Substitutions in a minibinder against a Vibrio acyltransferase

The target was an acyltransferase from the Vibrio harveyi group, or possibly one domain of it.

Target sequence: MIKILKVFLKSGSSYFYHIWGFTKHFNNIEVPSFSARISPYAEIKKGVYSLGSSLIGRNVSIGMGTYINSGIINNAIIGEFCSVAYDVKIGMTEHVIDGPSTSPVYMRNEFGDAKLADKDNSYCLIGDHTWIGANAVILQGVKIGSHCVIGAGSIVTRDIPDNEVWAGSPAIYIRRKKSDD

Starting binder sequence: SKMKELLDLIAEFGPAAKILAKLYMKNERIKGAGKEVSKEDRDAFNKQLAYVTDILEQIYKGHPEILAML

Backbone model:
């Protein structure tokens, strides 16, 4: 009985939280969609173009003109006029590898704090005018410069300077972007 | 009581959300007919949007135990 009540309260809480994020950010998004699940604590700058069906966490900032088609965005500062395609994963929570356990459940049971299994939050930075291809994974804390291109399906594990094209798993440098000259 | 306050906010939310949905649909129908939404209609929507947002904010900031369930 108590477990069933807790599940009901958690489910209802989740729906109101989603609605709150939607109504709070509605006027900042040019093409809003109820399919986007946006934390009310996220910073959605005025003029963000669309957030599609993405899940946007509380420690996220997204700049003007950016669109995200879908995926999960945590712990990230995404600049202006970025093109973020489908099914991306940016800034996912990571566990401490070299501790007693990676299990939050184990760390709670043995040490009283599930958070001891988690790495410190470290923001991803995505510079202005950067294109993140579909199914790309950007690891927590990675800094990607401006005017970059990240190939579809890439796993980005290292920082990327401005004006570079990277792809692969793990992502590697491919080339600099060509100037119009 | 805290439970009564929460239930009162939830009860207020329902009718407020219905009005917001009607105002949204009205403005979408106007746009679908190729017309611009008037300032009066935009202001009505924005006022109701702010009201619904405030109810939800009060639920979560006034009852932090709910946030702990997320």
């Amino acid at each position: 009985m108590i477990k069933i009540l807790k599940v009901f309260l958690k489910s209802g809480s989740s729906y109101f939280y989603h609605i709150w994020g939607f109504t709070k950010h509605f006027n900042n998004i040019e093409v809003p969609s109820f399919s986007a699940r946006i934390s009310p604590y996220a910073e959605i700058k005025k003029g963000v173009y669309s957030l599609g069906s993405s899940l946007i966490g509380r420690n996220v900032s997204i700049g003007m003109g950016t669109y995200i088609n879908s995926g999960i965005i945590n712990n990230a500062i995404i600049g202006e006029f970025c093109s973020v395609a489908y099914d991306v994963k940016i800034g996912m929570t990571e566990h401490v590898i070299d501790g007693p356990s990676t299990s939050p459940v184990y760390m709670r049971n043995e040490f009283g704090d599930a958070k001891l299994a988690d790495k410190d939050n470290s923001y991803c930075l995505i510079g202005d005018h950067t294109w993140i291809g579909a199914n790309a994974v950007i690891l927590q804390g990675v800094k990607i410069g401006s005017h970059c291109v990240i190939g579809a399906g890439s796993i980005v594990t290292r920082d990327i300077p401005d004006n570079e094209v990277w792809a692969g798993s793990p992502a590697i440098y491919i080339r600099r972007k060509k100037s119009d000259d | 009581s805290k439970m009564k306050e929460l239930l009162d906010l939830i009860a207020e939310f329902g009718p407020a959300a219905k009005i917001l949905a009607k105002l949204y649909m009205k403005n979408e129908r106007i746009k679908g007919a190729g017309k611009e939404v008037s300032k009066e209609d935009r202001d009505a929507f924005n006022k109701q949007l702010a009201y619904v947002t405030d109810i939800l904010e009060q639920i979560y900031k006034g009852h932090p135990e709910i946030l702990a369930m997320l």

Every structure and effect reported here came from computational prediction, and none was measured.

The first trial made Y60H in the binder's second helix, and the predicted call was worse. Y60 had lain against target F16, Y17 and W20 and formed hydrogen bonds to the backbone of S13 and Y17. The variant could not be placed reliably on the target, so its contacts were unknown, though the smaller ring may have filled this aromatic site less well. The starting design remained the baseline, the best design so far and the parent of the next trial.

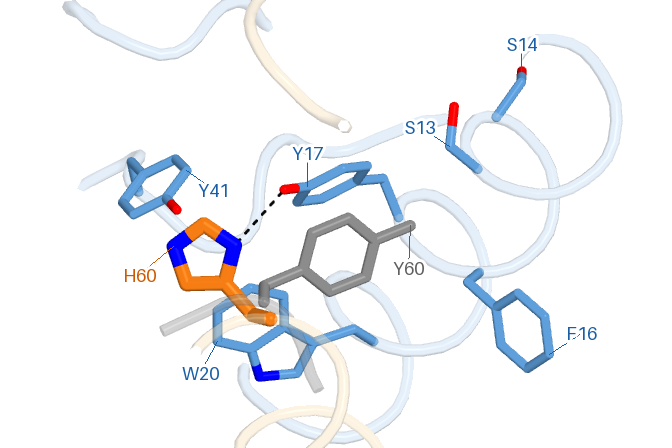
Binder substitution Y60H, with the old side chain in gray, the new one in orange and target residues, including S13, F16, Y17 and W20, in blue. Throughout, dashed lines are the polar contacts of just the one model drawn; the discussion ignores those that don't recur across predictions.

The Y60L variant was predicted to be a weaker binder than the baseline. Again no trustworthy pose emerged. Leucine is hydrophobic but has neither a ring nor a hydroxyl, which suggested that hydrophobicity alone could not replace what tyrosine offered here. The substitution was dropped.

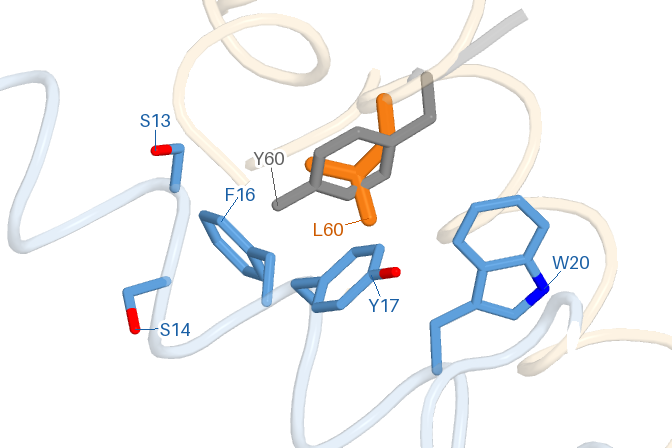
Binder substitution Y60L beside target S13, F16, Y17 and W20.

The outcome of Y60H/H63F was a large gain in predicted binding. Binder H63, in the second helix, had made no consistent contact, whereas F63 settled against target L9, G12, S13 and F16. H60 lay against target Y17 and W20. The binder also shifted: its L56 reached target T23, its I59 met F16, and its L67 moved from Y17 to K6, while its I66 and M69 left target S13 and L9, respectively.

Because Y60H alone had hurt, the improvement pointed to H63F, at least in the company of H60. Glycine has no side chain, so target G12 probably left a hollow in the helix surface that suited a flat, nonpolar ring. Both substitutions entered the baseline.

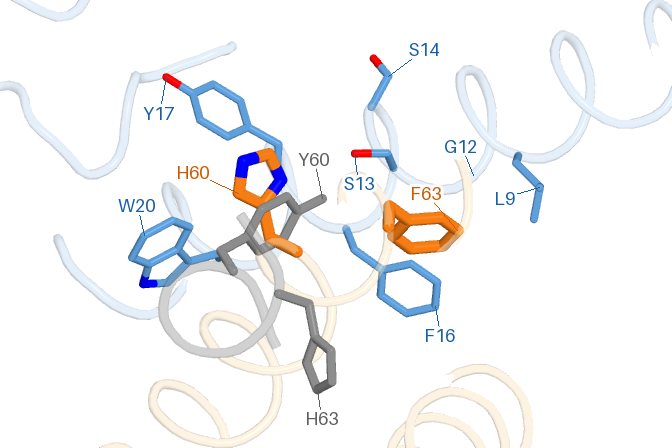
Binder substitutions Y60H/H63F with target L9, G12, S13, F16, Y17 and W20.

The predicted affinity class for P64D was greatly improved. P64, in the binder's second helix, had no lasting contact with the target, but D64 formed a hydrogen bond to target S13. Binder H60 now also touched that serine and hydrogen bonded to its side chain and backbone, although binder I10 lost target F16 and binder F13 lost I19. A carboxylate is a good partner for a serine hydroxyl, and removing proline may also have let the helix adjust. D64 was carried forward with H60 and F63.

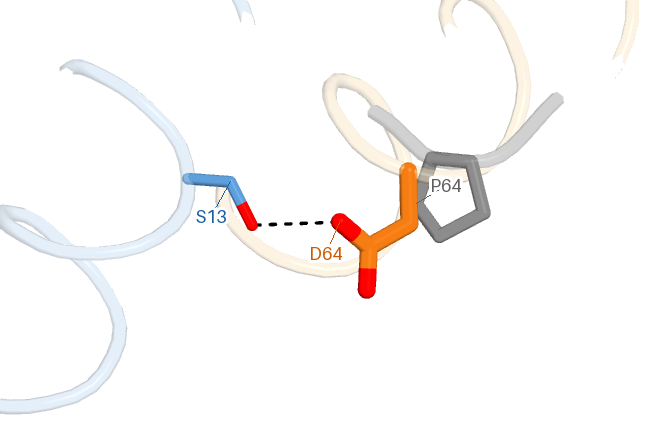
Binder substitution P64D beside target S13.

F45L/T53Y, both in the second helix, seemed to diminish predicted affinity sharply. Binder F45 had rested on target F26, but L45 found no steady partner. Binder Y53 lay against target W20, T23 and K24 without the hydrogen bond that T53 had made to T23. Binder L49 also lost target F26, and binder F13 lost F16. The missing ring, the lost hydrogen bond or the bulk of tyrosine could each have contributed, and the trial could not separate them. Neither substitution was kept.

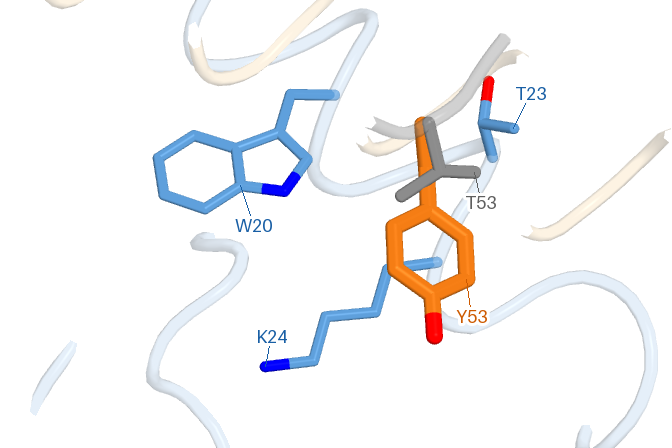
Binder substitution T53Y with target W20, T23 and K24.

For V52H, the computed call was worse. This second-helix position only grazed target T23, whether it held valine or histidine, so the contacts did not explain the loss. The baseline kept V52.

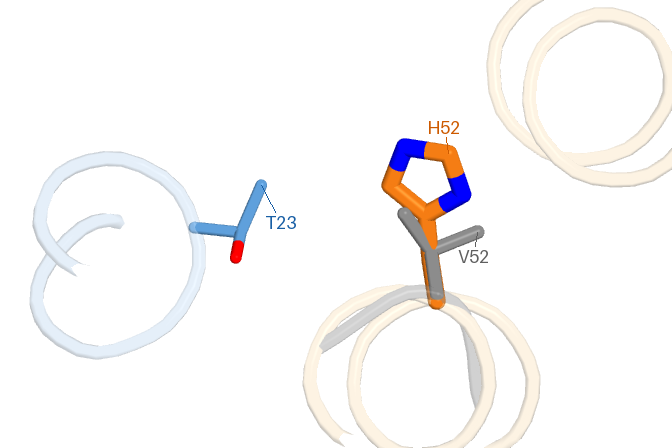
Binder substitution V52H near target T23.

The H60M variant was modelled as a weaker binder than the baseline. Methionine still touched target S13, F16, Y17 and W20, but the hydrogen bonds from position 60 to S13 disappeared, as did the one from binder D64. Binder I66 and L67 lost target L9 and K6, respectively, while binder I10 and F13 regained their earlier contacts. Together with Y60L, this suggested that the site preferred a ring capable of hydrogen bonding over a purely nonpolar chain. H60 stayed.

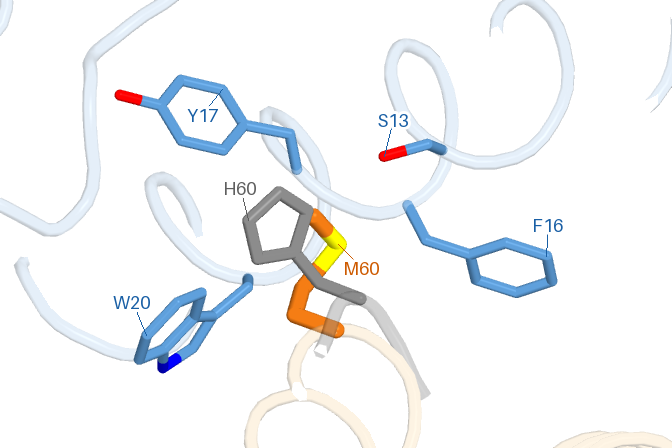
Binder substitution H60M among target S13, F16, Y17 and W20.

The outcome of L67Y was no real change in predicted binding. Late in the second helix, L67 had touched target K6, L9 and K10, and tyrosine kept K6 and L9. Lysine side chains are flexible and may have made room for the larger residue without gaining anything from it. The baseline retained leucine.

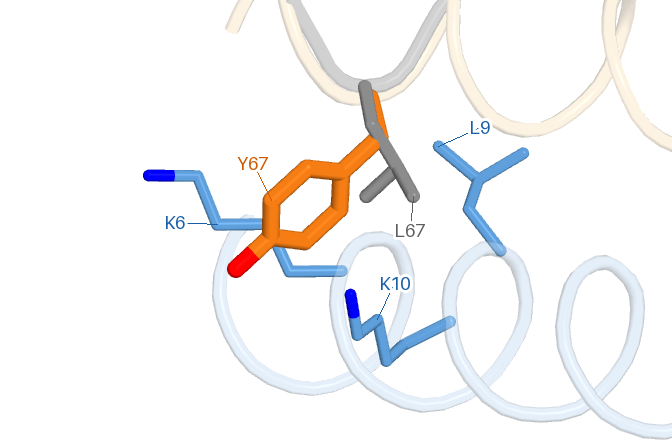
Binder substitution L67Y with target K6, L9 and K10.

The computed affinity class for M3L/L70I was unaltered. M3, in the binder's first helix, had only brushed target L9, and L3 made no regular contact. At the binder's tail, I70 kept the contacts of L70 with target L5 and K6 and added I2. An extra contact at the edge of the interface thus came with no net benefit, and the pair was not adopted.

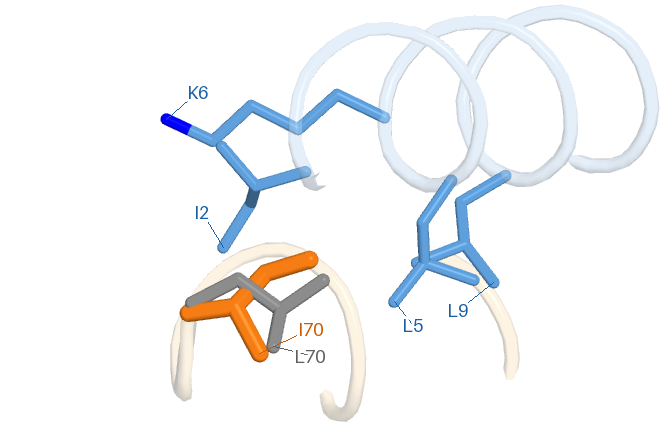
Binder substitution L70I with target I2, L5, K6 and L9.

F45D seemed to diminish modelled affinity severely. The contact between binder F45 and target F26 vanished, and aspartate formed nothing stable in its place. A new contact between binder L20 and target T23 did not compensate. As a single substitution, this trial showed that position 45 mattered in its own right, probably because a short, charged side chain could not cover an aromatic ring as phenylalanine had. F45 was retained.

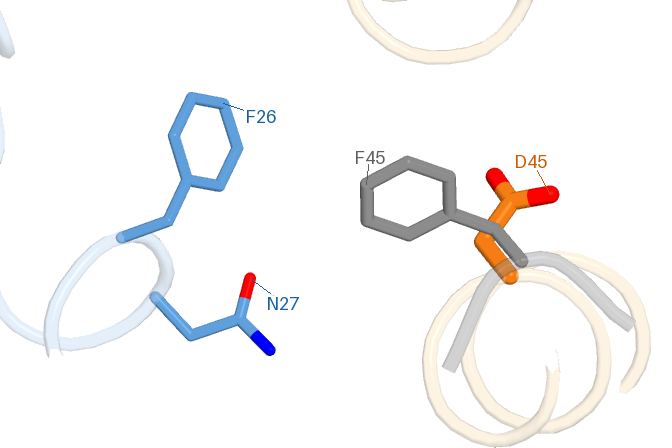
Binder substitution F45D near target F26 and N27.

The Y24S variant was expected to bind more weakly than the baseline. Y24 had reached from the binder's first helix to target F26, and serine lost that contact. Farther away, binder H60 lost its packing against target S13 and F16. The result fitted the idea that target F26 was best covered by large side chains from both binder helices, and Y24 stayed.

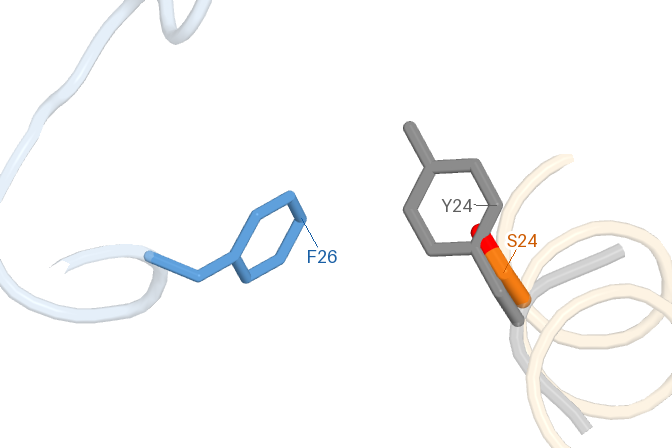
Binder substitution Y24S beside target F26.

The outcome of L49T/L56K was a large loss of predicted binding. Both leucines had faced the target from the second helix, L49 against T23 and F26, and L56 against F16, I19, W20 and T23. The variant had no dependable pose from which to read new contacts. Burying a lysine charge in so nonpolar a patch would probably be costly, and threonine offers less hydrophobic surface than leucine, but neither could be singled out. Both were discarded.

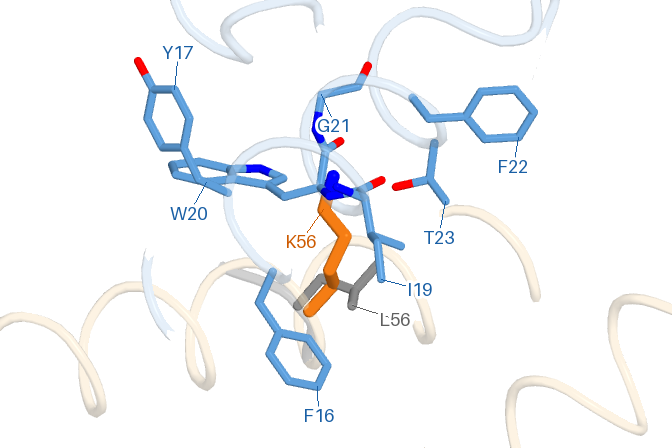
Binder substitution L56K, with the variant laid onto the baseline's pose, near target F16, I19, W20 and T23.

The modelled affinity class for F63Q was compromised. Glutamine touched target S13 and hydrogen bonded to its backbone, but gave up the contacts of F63 with L9, G12 and F16. Binder H60 also lost its packing on target S13 and F16 and its bond to the S13 backbone, although binder I10 and F13 recovered contacts. Like the original histidine, a polar residue here apparently covered the surface less well than phenylalanine, even with a hydrogen bond to offer. F63 remained.

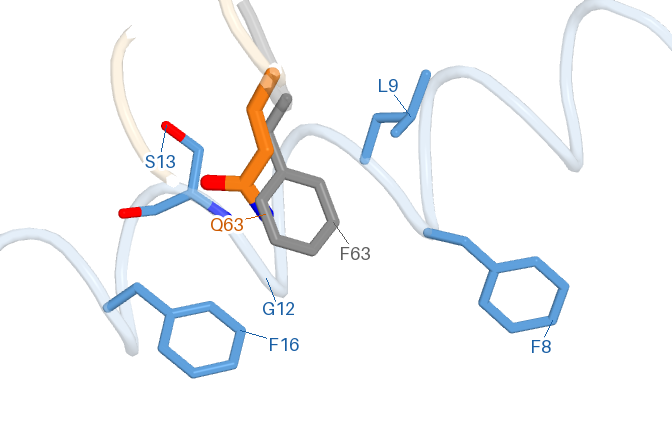
Binder substitution F63Q with target L9, G12, S13 and F16.

E57N seemed to diminish computed affinity. Both side chains at this second-helix position lay against target W20, so the direct contact did not account for the loss. Elsewhere, binder H60 lost its hydrogen bonds to target S13 and binder L56 lost F16, while binder I10 and F13 regained contacts and the backbone of binder L70 bonded to target K6. Asparagine favors helices less than glutamate does and may have altered how the helix sat. The baseline kept E57.

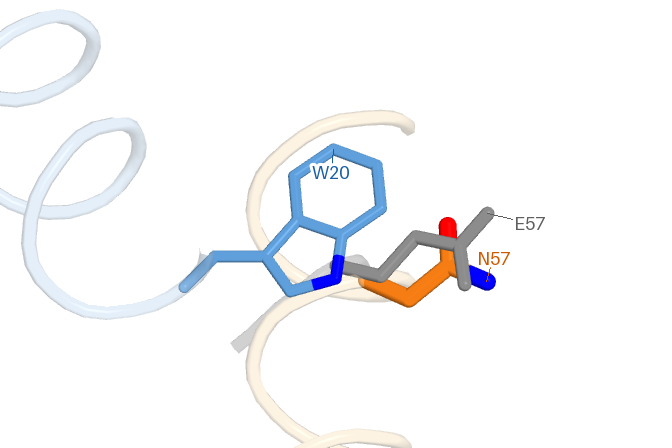
Binder substitution E57N beside target W20.

For F45D/E57K, the predicted call was far worse. Binder D45 again failed to engage target F26, and this time binder Y24 lost it too, while binder L20 picked up T23. K57 rested against target W20 as glutamate had. F45D alone had already caused a large loss, so the trial said little about the charge reversal except that it provided no rescue. The baseline was unchanged.

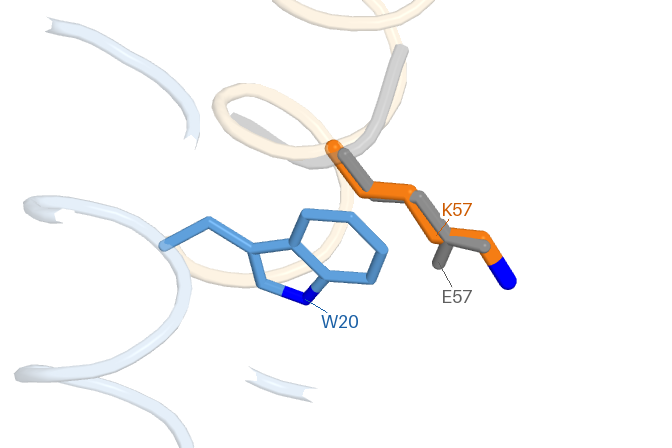
Binder substitution E57K beside target W20.

The I66L variant was about the same as the baseline in predicted binding. Near the end of the second helix, both isomers touched target L9, suggesting that this contact was insensitive to where the side chain branched. I66 was left in place.

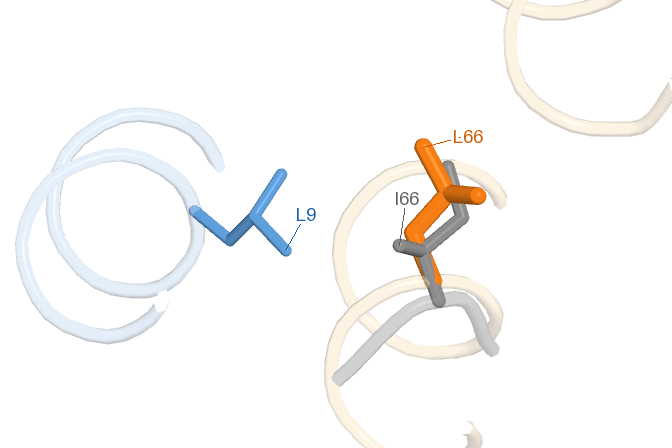
Binder substitution I66L beside target L9.

The outcome of L49E was a large loss of computed binding. L49 had sat against target T23 and F26, whereas glutamate only skimmed T23, K24 and N27. A carboxylate prefers water to a nonpolar surface, so the loss probably reflected poorer hydrophobic packing around target F26. The substitution was rejected.

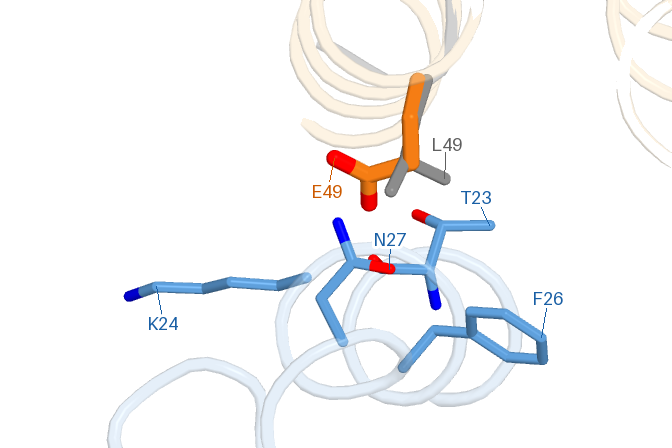
Binder substitution L49E with target T23, K24, F26 and N27.

The best design overall was Y60H/H63F/P64D, which had a confidently modelled interface and was predicted to bind far better than the starting design.

Final binder sequence: SKMKELLDLIAEFGPAAKILAKLYMKNERIKGAGKEVSKEDRDAFNKQLAYVTDILEQIHKGFDEILAML

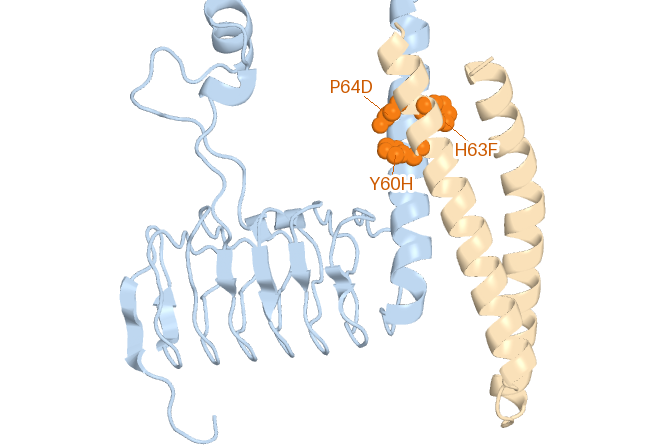
The whole final complex, with the target in pale blue, the binder in pale orange and the side chains of Y60H/H63F/P64D as orange spheres.

The predictions favored a binder that laid a largely hydrophobic helix face along the target's helical surface from L5 to N27. The gains came around target G12 and S13, with phenylalanine at binder position 63 covering the nonpolar surface and aspartate at 64 bonding to the serine. Binder position 60 did best with a ring able to hydrogen bond, and the choice depended on context: tyrosine beat histidine and leucine in the starting design, while histidine beat methionine alongside F63 and D64.

Around target F26, the predictions favored aromatic residues at binder positions 24 and 45 and leucine at 49. In the middle of the interface, the best design kept binder L56 against target F16, I19 and W20 and binder T53 bonded to target T23, though neither was changed on its own. Binder V52 and E57 were preferred to histidine and asparagine, respectively, while positions 3, 66, 67 and 70 tolerated the hydrophobic or aromatic replacements tried without benefit. The changes to avoid, by these predictions, were negative charge at binder 45 or 49, a small residue at 24, a polar one at 63 and a purely nonpolar chain at 60.